User: Which surface of the target does the binder cover? The target is a SelT/SelW/SelH family protein from an unclassified Psychrilyobacter, possibly just one domain of it, and the binder is a nanobody.

Target: MKPVLSIEFCISCGYEKRALTLMETFVRLYKNDVSSFNLIPSSGGAFEIKFEDLLIFSKRSEDRFPITEELLRTLDEKIRDKK

Starting nanobody: QVQLQESGGGLVAAGGSLRLSCAASGNTENILRMGWYRQAPGKERELVASISLFGYAYYADSVKGRFTISRDNAKNTVYLAMASLKPEDTAVYYCAAYVLERIGGASDIYGAKEYWGQGTQVTVSS

Co-folded model of the target and the binder:
């Protein structure tokens, strides 16, 4: 079964442009590898990225936005391992 | 900017083999994925195969087991080895690259931009 990829983002913080841009990248790169892409409105400065049940990036933990290249390397590895 | 040059197309008998090449030039450091699409007359363009920066490959069901995608990072080149070719594989084959590029005014926002080659004809005769 193909995995789910999600972005949880703080709505009141103005993170929607970052979330939408990252999701567009995910869709363009992983549309044949992922069963669904979820954008999850949230609060508290959230910018949290999950692959299935695995939290692969957490702004709450890192106190920064993800570095896109590093995130994509992690996703490629997780998708490869799931297969 | 990235430029893509396909080669290796041609006429081949059914059951035969061909190897397509696509060389990328320009700002190639941020290429995230390269792939092959095809478009037969009267049909929509369809993804055939793609390969990620780390070597993860995807194949359309119609070509699994017959086609193999690979890449040579030193040459910024992707290859499509096509075996057991069928007349149904007749199409123009296009190389595509997905390149990570800066978007908007903020220096830390990046997105994927698509680049396409000119296409190379593959014709499989019965």
């Amino acid at each position: 079964m193909k995995p789910v990829l999600s972005i949880e983002f703080c709505i009141s913080c103005g993170y929607e442009k970052r979330a939408l841009t990252l999701m567009e990248t995910f869709v363009r790169l992983y549309k044949n590898d992922v069963s669904s892409f979820n954008l999850i409105p949230s609060s508290g400065g959230a910018f949290e990225i999950k692959f299935e049940d695995l939290l692969i990036f957490s702004k709450r933990s890192e106190d920064r936005f993800p570095i896109t290249e590093e995130l994509l390397r992690t996703l490629d590895e997780k998708i490869r391992d799931k297969k | 900017q990235v430029q893509l040059q396909e080669s290796g197309g041609g006429l081949v008998a059914a059951g035969g083999s061909l190897r397509l090449s696509c060389a990328a030039s320009g700002n190639t450091e941020n290429i995230l994925r390269m792939g092959w699409y095809r478009q037969a007359p009267g049909k929509e363009r369809e993804l055939v195969a793609s390969i990620s920066l780390f070597g993860y490959a995807y194949y359309a069901d119609s070509v699994k087991g017959r086609f193999t995608i690979s890449r040579d990072n030193a040459k910024n080149t992707v290859y499509l080895a096509m075996a057991s070719l069928k007349p149904e594989d007749t199409a123009v084959y296009y190389c595509a690259a997905y390149v990570l590029e800066r978007i908007g005014g903020a220096s830390d926002i990046y997105g994927a931009k698509e680049y396409w080659g000119q296409g190379t004809q593959v014709t499989v005769s019965s």

Advisor: The modelled site spans two helical stretches of the target, Arg18 to Tyr30 and Thr68 to Arg80, plus nearby loops. Numbering runs sequentially along each chain, without an antibody scheme. All structures and binding effects here are computed, not measured in a laboratory.

User: The starting nanobody is our working design, and it has no reliable pose, so its contacts are unknown. Categorise its mutant with F54D in CDR2 and D108E in CDR3: affinity-enhancing, affinity-reducing or affinity-neutral.

Advisor: Affinity-reducing, by prediction. The pose stays uncertain, and neither substitution can be blamed individually.

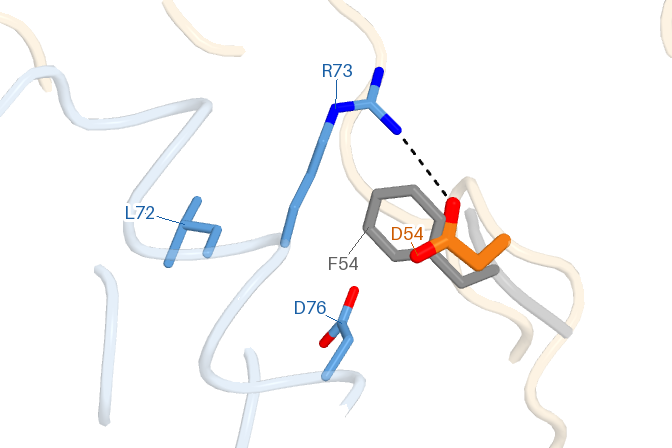
F54D near target Leu72, Arg73 and Asp76, with the old side chain gray, the new one orange and target residues blue. These views use one predicted model apiece and draw its polar contacts as dashes; the text follows the consensus of the predictions, so the two can differ.

User: How does R33S in CDR1, with L100F in CDR3, look for binding?

Advisor: Poor; predicted binding deteriorates. The mutant trades away a positive charge and enlarges a hydrophobic side chain, but no dependable pose shows which matters.

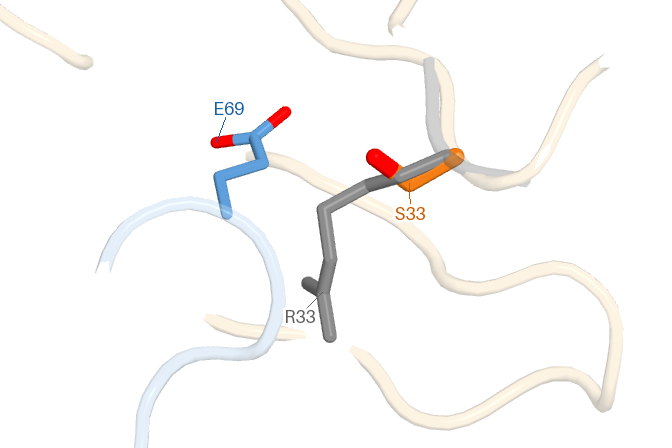
R33S with target Glu69, the old binder laid onto the new pose.

User: Does the mutant with Y58F in CDR2 and E114G in CDR3 retain less affinity than the working design?

Advisor: No, it is predicted to retain about the same. Losing a hydroxyl and an acidic side chain leaves the pose unresolved, so we keep neither substitution.

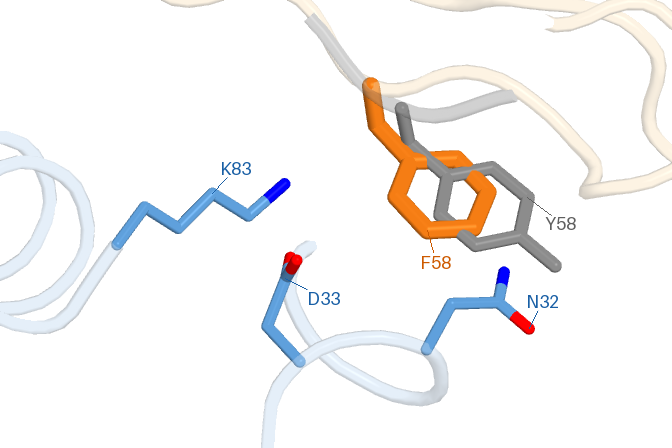
Y58F with target Asn32, Asp33 and Lys83.

User: How would I109L in CDR3 change engagement with the target?

Advisor: It leaves computed engagement about unchanged. The side chain only shifts its branch point, and the pose is still unsettled. Ile109 stays.

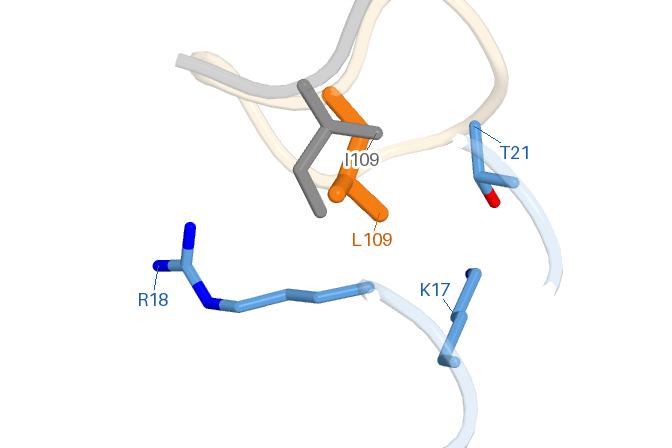
I109L with target Lys17, Arg18 and Thr21.

User: Which direction does binding move with Y56P in CDR2 and Y98D in CDR3?

Advisor: Nowhere; predicted binding stays roughly flat. Contacts do emerge: Pro56 grazes target Asp76 and Ile79, and Asp98 rests against target Arg28 and Leu29. They bring no clear advantage, and the pair is dropped.

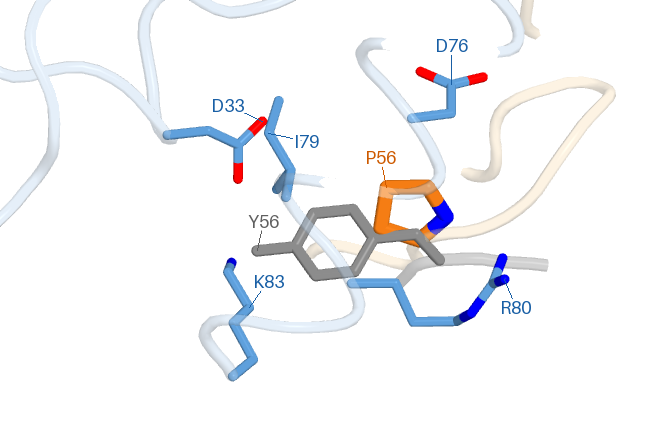
Y56P with target Asp33, Asp76, Ile79, Arg80 and Lys83.

User: The working design still lacks known contacts. Characterise the effect of L32I in CDR1 together with L100F.

Advisor: Unfavourable: modelled binding suffers. Both positions stay hydrophobic but change shape, and no trustworthy pose explains the loss.

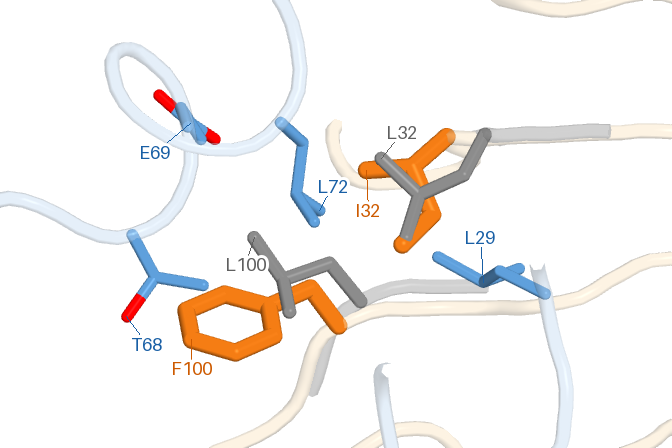
L32I and L100F with target Leu29, Thr68, Glu69 and Leu72.

User: How would you categorise Y98R alone?

Advisor: As affinity-reducing in the prediction. A long, positive side chain seems to suit this position less than tyrosine, though the pose is too uncertain to say why.

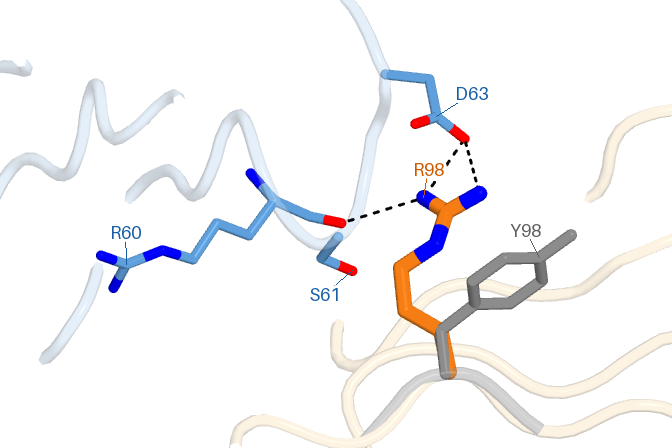
Y98R with target Arg60, Ser61 and Asp63, the old binder laid onto the new pose.

User: How does D108T look for binding?

Advisor: Poor; computed binding declines. As a lone substitution, it suggests that the charge or shape of Asp108 is useful, although no partner can be assigned.

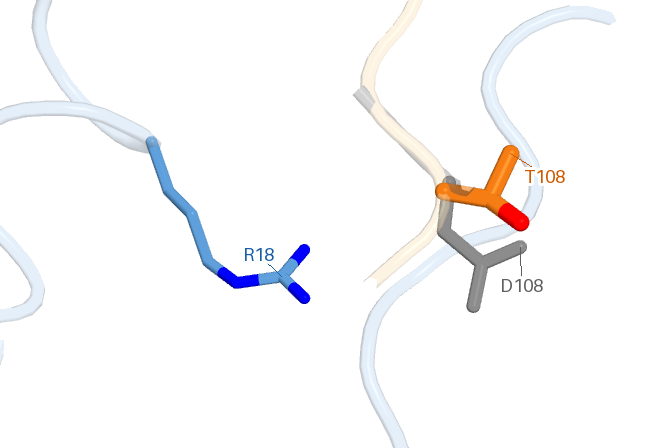
D108T with target Arg18.

User: Does the mutant with L100F and I103L, both in CDR3, retain less affinity?

Advisor: Yes, it is predicted to retain less, again without a settled pose. L100F has now fared worse with three different companions, which casts suspicion on the ring without isolating it.

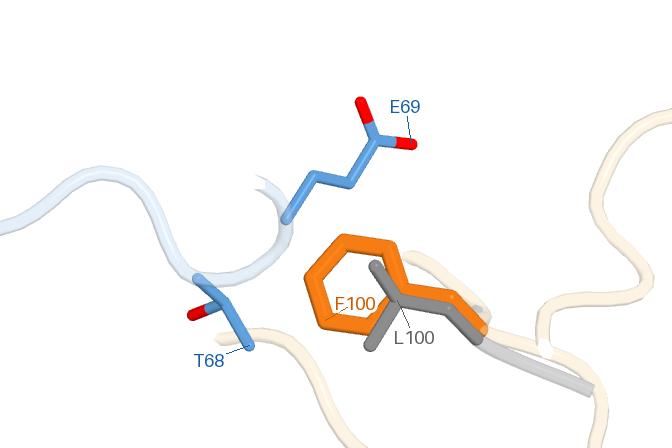
L100F with target Thr68 and Glu69.

User: How would R33K with Y56L change engagement? Neither old residue has known contacts.

Advisor: It strengthens predicted engagement, and this mutant becomes the working design. Lys33 lies against target Leu29 and hydrogen-bonds to its backbone. Leu56 packs against target Asp76, Ile79 and Arg80. Lysine may cap the helix end, while leucine plausibly suits Ile79 and the aliphatic stem of Arg80. The credit cannot be divided between them.

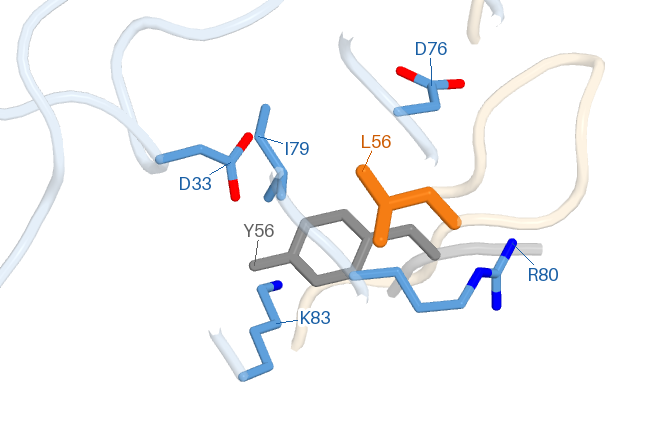
Y56L with target Asp33, Asp76, Ile79, Arg80 and Lys83.

User: Ser52 in CDR2 now hydrogen-bonds to target Asp76. Which direction does binding move with S52T?

Advisor: Upward in the prediction, so we keep it. Thr52 preserves the hydrogen bond and also packs against Asp76, probably because its methyl fills space beside the hydroxyl. Elsewhere, Lys33 gains a bond to the backbone of target Arg28, Phe54 reaches target Glu69, and Leu56 reaches target Tyr30.

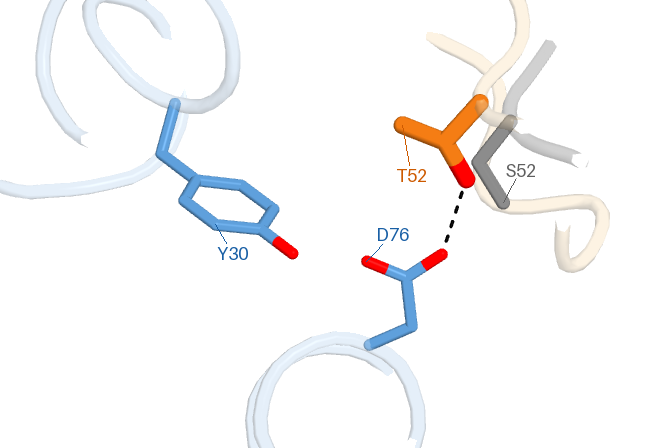
S52T with target Tyr30 and Asp76.

User: Leu32 touches target Leu29 and Leu72. Ala112 in CDR3 touches target Thr25 and bonds to it through its backbone. Characterise the effect of L32F with A112V.

Advisor: Favourable: modelled binding improves, and both join the working design. Phe32 keeps both leucine contacts. Val112 loses the backbone bond but spreads across target Thr25, Arg28 and Leu29. Binder Leu100 gains contact with target Leu72, and the backbones of Asp108 and Tyr110 bond to target Thr68 and Thr25, respectively. Lys33 and Tyr98 let go of target Arg28, and Phe54 of Glu69. The larger hydrophobic side chains probably cover the Leu29 patch better, though either could be responsible.

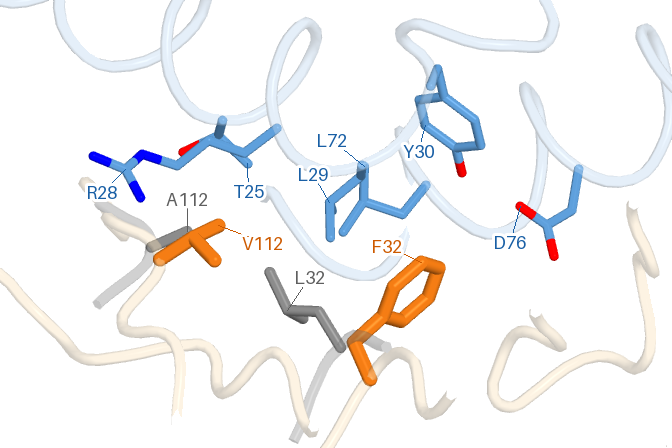
L32F and A112V with target Thr25, Arg28, Leu29, Tyr30, Leu72 and Asp76.

User: Leu56 lies against target Tyr30, Asp76, Ile79 and Arg80, while Gly111 in CDR3 grazes target Thr25. Categorise L56G with G111L.

Advisor: Predicted to be affinity-reducing. Gly56 offers only a backbone bond to Asp76, and Leu111 merely brushes target Glu24. Binder Asp108 rearranges around target Ile67 and Thr68, while Lys33 loses its packing with target Leu29 and Ile109 with target Arg18. Emptying the space at 56 is a likely cost, but bulk at 111 may contribute.

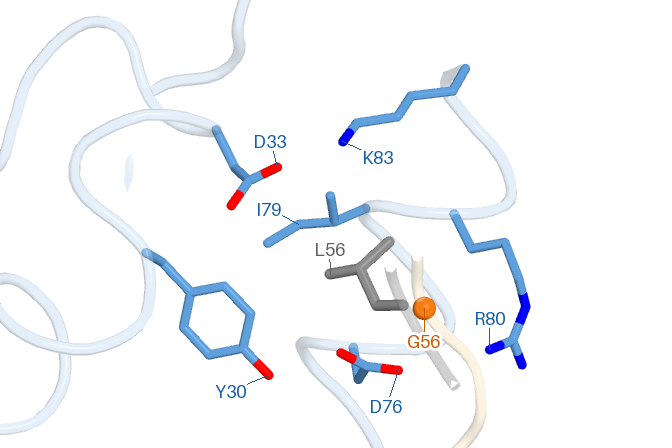
L56G with target Tyr30, Asp33, Asp76, Ile79, Arg80 and Lys83.

User: Tyr58 rests on target Asn32. How does Y58L look?

Advisor: Poor; predicted binding deteriorates. Leu58 still touches Asn32, but Lys33 no longer packs against target Leu29. A flat ring may support this edge better, which would fit phenylalanine being tolerated in the earlier, poorly posed pair.

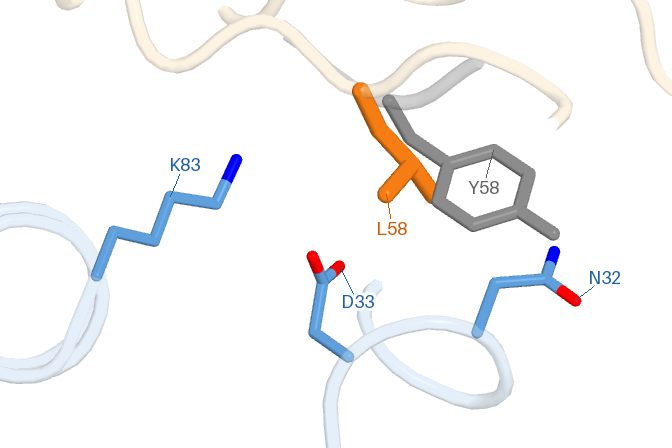
Y58L with target Asn32, Asp33 and Lys83.

User: Tyr98 touches target Leu29. Does the Y98D mutant retain less affinity than the working design?

Advisor: No, computed affinity is about the same, and Tyr98 stays. Asp98 still touches Leu29. Binder Asp108 trades its backbone bond to target Thr68 for a salt bridge with target Arg18, while Glu114 loses its salt bridge with target Arg28. These changes may cancel out.

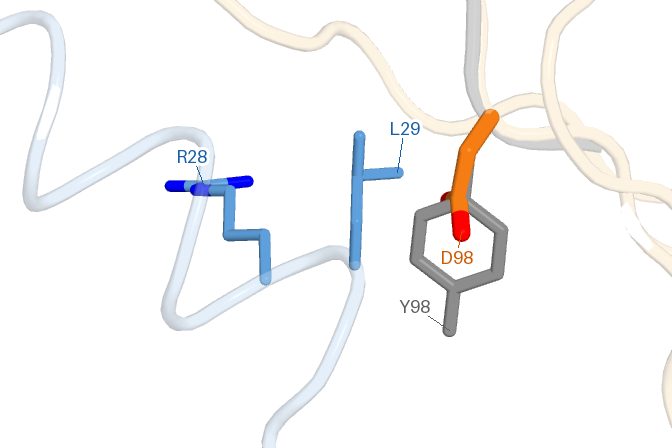
Y98D with target Arg28 and Leu29.

User: Phe54 packs against target Arg73 and Asp76, and its backbone bonds to target Arg80. Tyr110 touches target Thr68, and its backbone bonds to target Thr25. How would F54Y with Y110L change engagement?

Advisor: It strengthens modelled engagement, giving a new working design. Tyr54 keeps the same contacts. Leu110 bonds through its backbone to both Thr25 and Thr68, and packs against Thr68 and Glu69. Binder Asp108 exchanges its Thr68 bond for a salt bridge with target Arg18, and Ile109 gains target Leu22 and Pro66. The smaller leucine may let CDR3 settle closer, but the hydroxyl at 54 could also help.

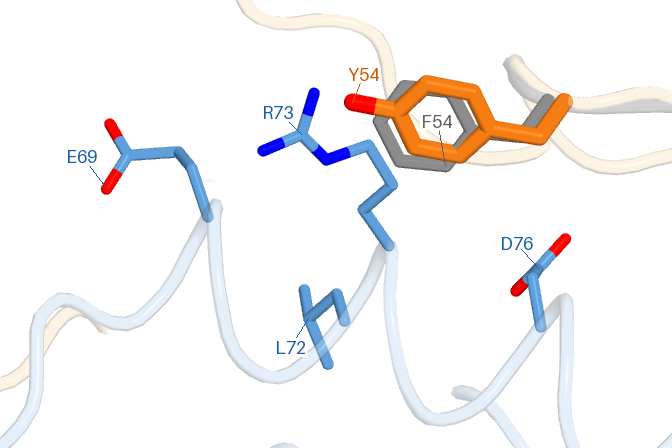
F54Y with target Glu69, Leu72, Arg73 and Asp76.

User: Tyr58 touches target Asn32, and Asp108 pairs with target Arg18. Which direction does binding move with Y58Q and D108W?

Advisor: Steeply downward, by prediction. Gln58 shifts to target Asp33, touching and hydrogen-bonding to it, and binder Leu47 meets Asn32. Trp108 spreads over target Arg18, Phe65, Pro66 and Ile67, with backbone bonds to Thr68. However, the salt bridge is gone, and Ile109 loses target Leu22 and Pro66. The new contacts apparently cannot replace these and the ring at 58, though each substitution's share is unknown.

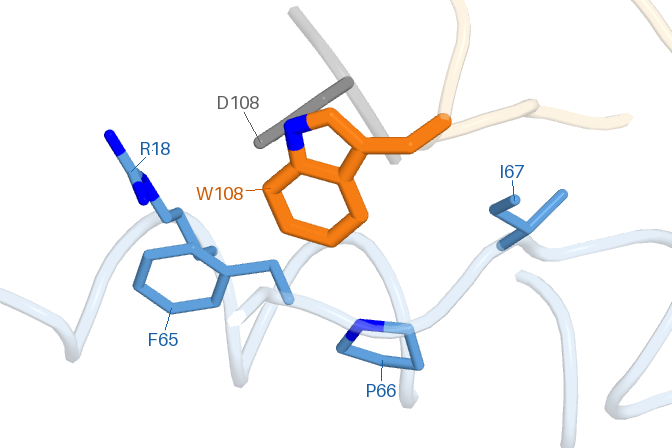
D108W with target Arg18, Phe65, Pro66 and Ile67.

User: In this working design, Tyr98 still touches target Leu29. Characterise the effect of Y98D here.

Advisor: Neutral: predicted binding is essentially unaltered, so we keep tyrosine. Asp98 maintains the Leu29 contact, and Glu114 again loses its salt bridge with target Arg28. Neither the ring nor that bridge seems essential.

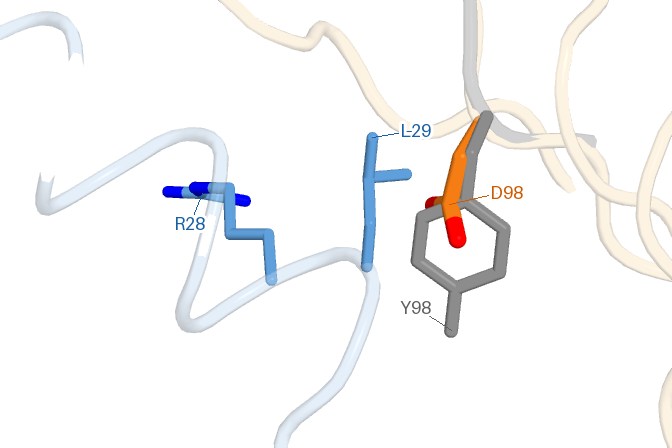
Y98D with target Arg28 and Leu29.

User: Gly111 lightly touches target Thr21 and Thr25. Categorise G111A.

Advisor: Affinity-reducing, as modelled. Ala111 brushes only Thr25, Asp108 loses its salt bridge with target Arg18, and Ile109 loses target Pro66. Glycine probably allows a loop shape or close approach that even a methyl disturbs, consistent with the earlier mutant carrying leucine here.

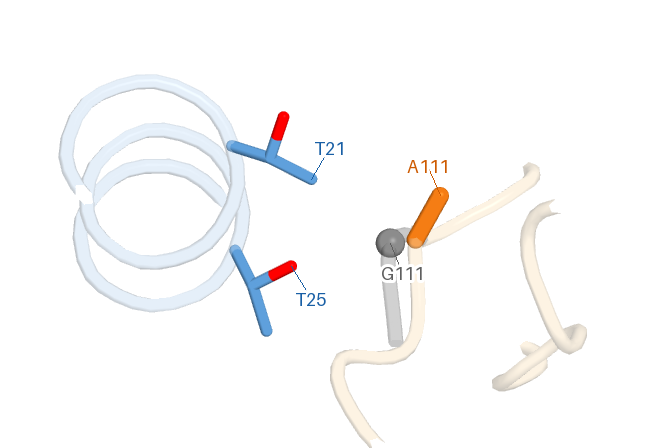
G111A with target Thr21 and Thr25.

User: Which design is best overall?

Advisor: The working design, carrying L32F, R33K, S52T, F54Y, Y56L, Y110L and A112V. It is predicted to bind far better than the start, and its modelled interface is confident.

Final nanobody: QVQLQESGGGLVAAGGSLRLSCAASGNTENIFKMGWYRQAPGKERELVASITLYGLAYYADSVKGRFTISRDNAKNTVYLAMASLKPEDTAVYYCAAYVLERIGGASDILGVKEYWGQGTQVTVSS

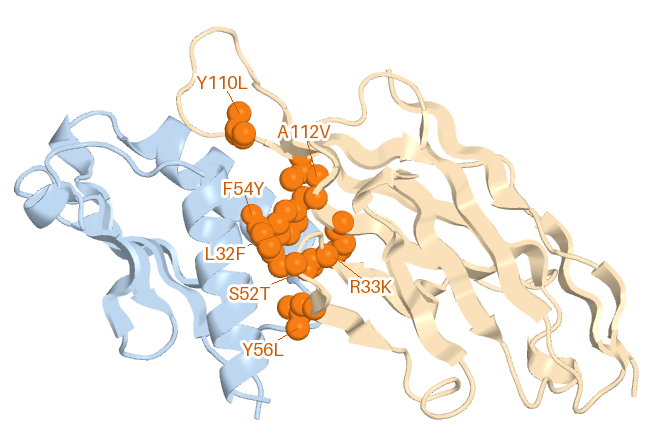
The whole final complex, with the target pale blue, the binder pale orange and side chains that differ from the start as orange spheres.

User: What does this target want from a binder?

Advisor: The predictions favour hydrophobic cover around target Leu29, Tyr30 and Leu72, supplied by binder Phe32, Leu100 and Val112, with Lys33 bonding to the Leu29 backbone.

Along target Arg73 to Lys83, they favour threonine at binder position 52 to bond to and pack against Asp76, an aromatic ring at 54, and leucine at 56 over Ile79 and Arg80. A ring at 58 suits target Asn32.

In CDR3, they favour Asp108 opposite target Arg18, a branched hydrophobic residue at 109 against target Leu22 and Pro66, and Leu110 with its backbone bonded to target Thr25 and Thr68. Glycine at 111 appears to hold this arrangement in place. Position 98 accepts tyrosine or aspartate.

Lone substitutions argue against leucine at 58, arginine at 98, threonine at 108 and alanine at 111. Paired ones warn, less firmly, against glycine at 56, phenylalanine at 100, and glutamine at 58 with tryptophan at 108. Added bulk is predicted to pay only where it leaves the neighbouring anchors in place.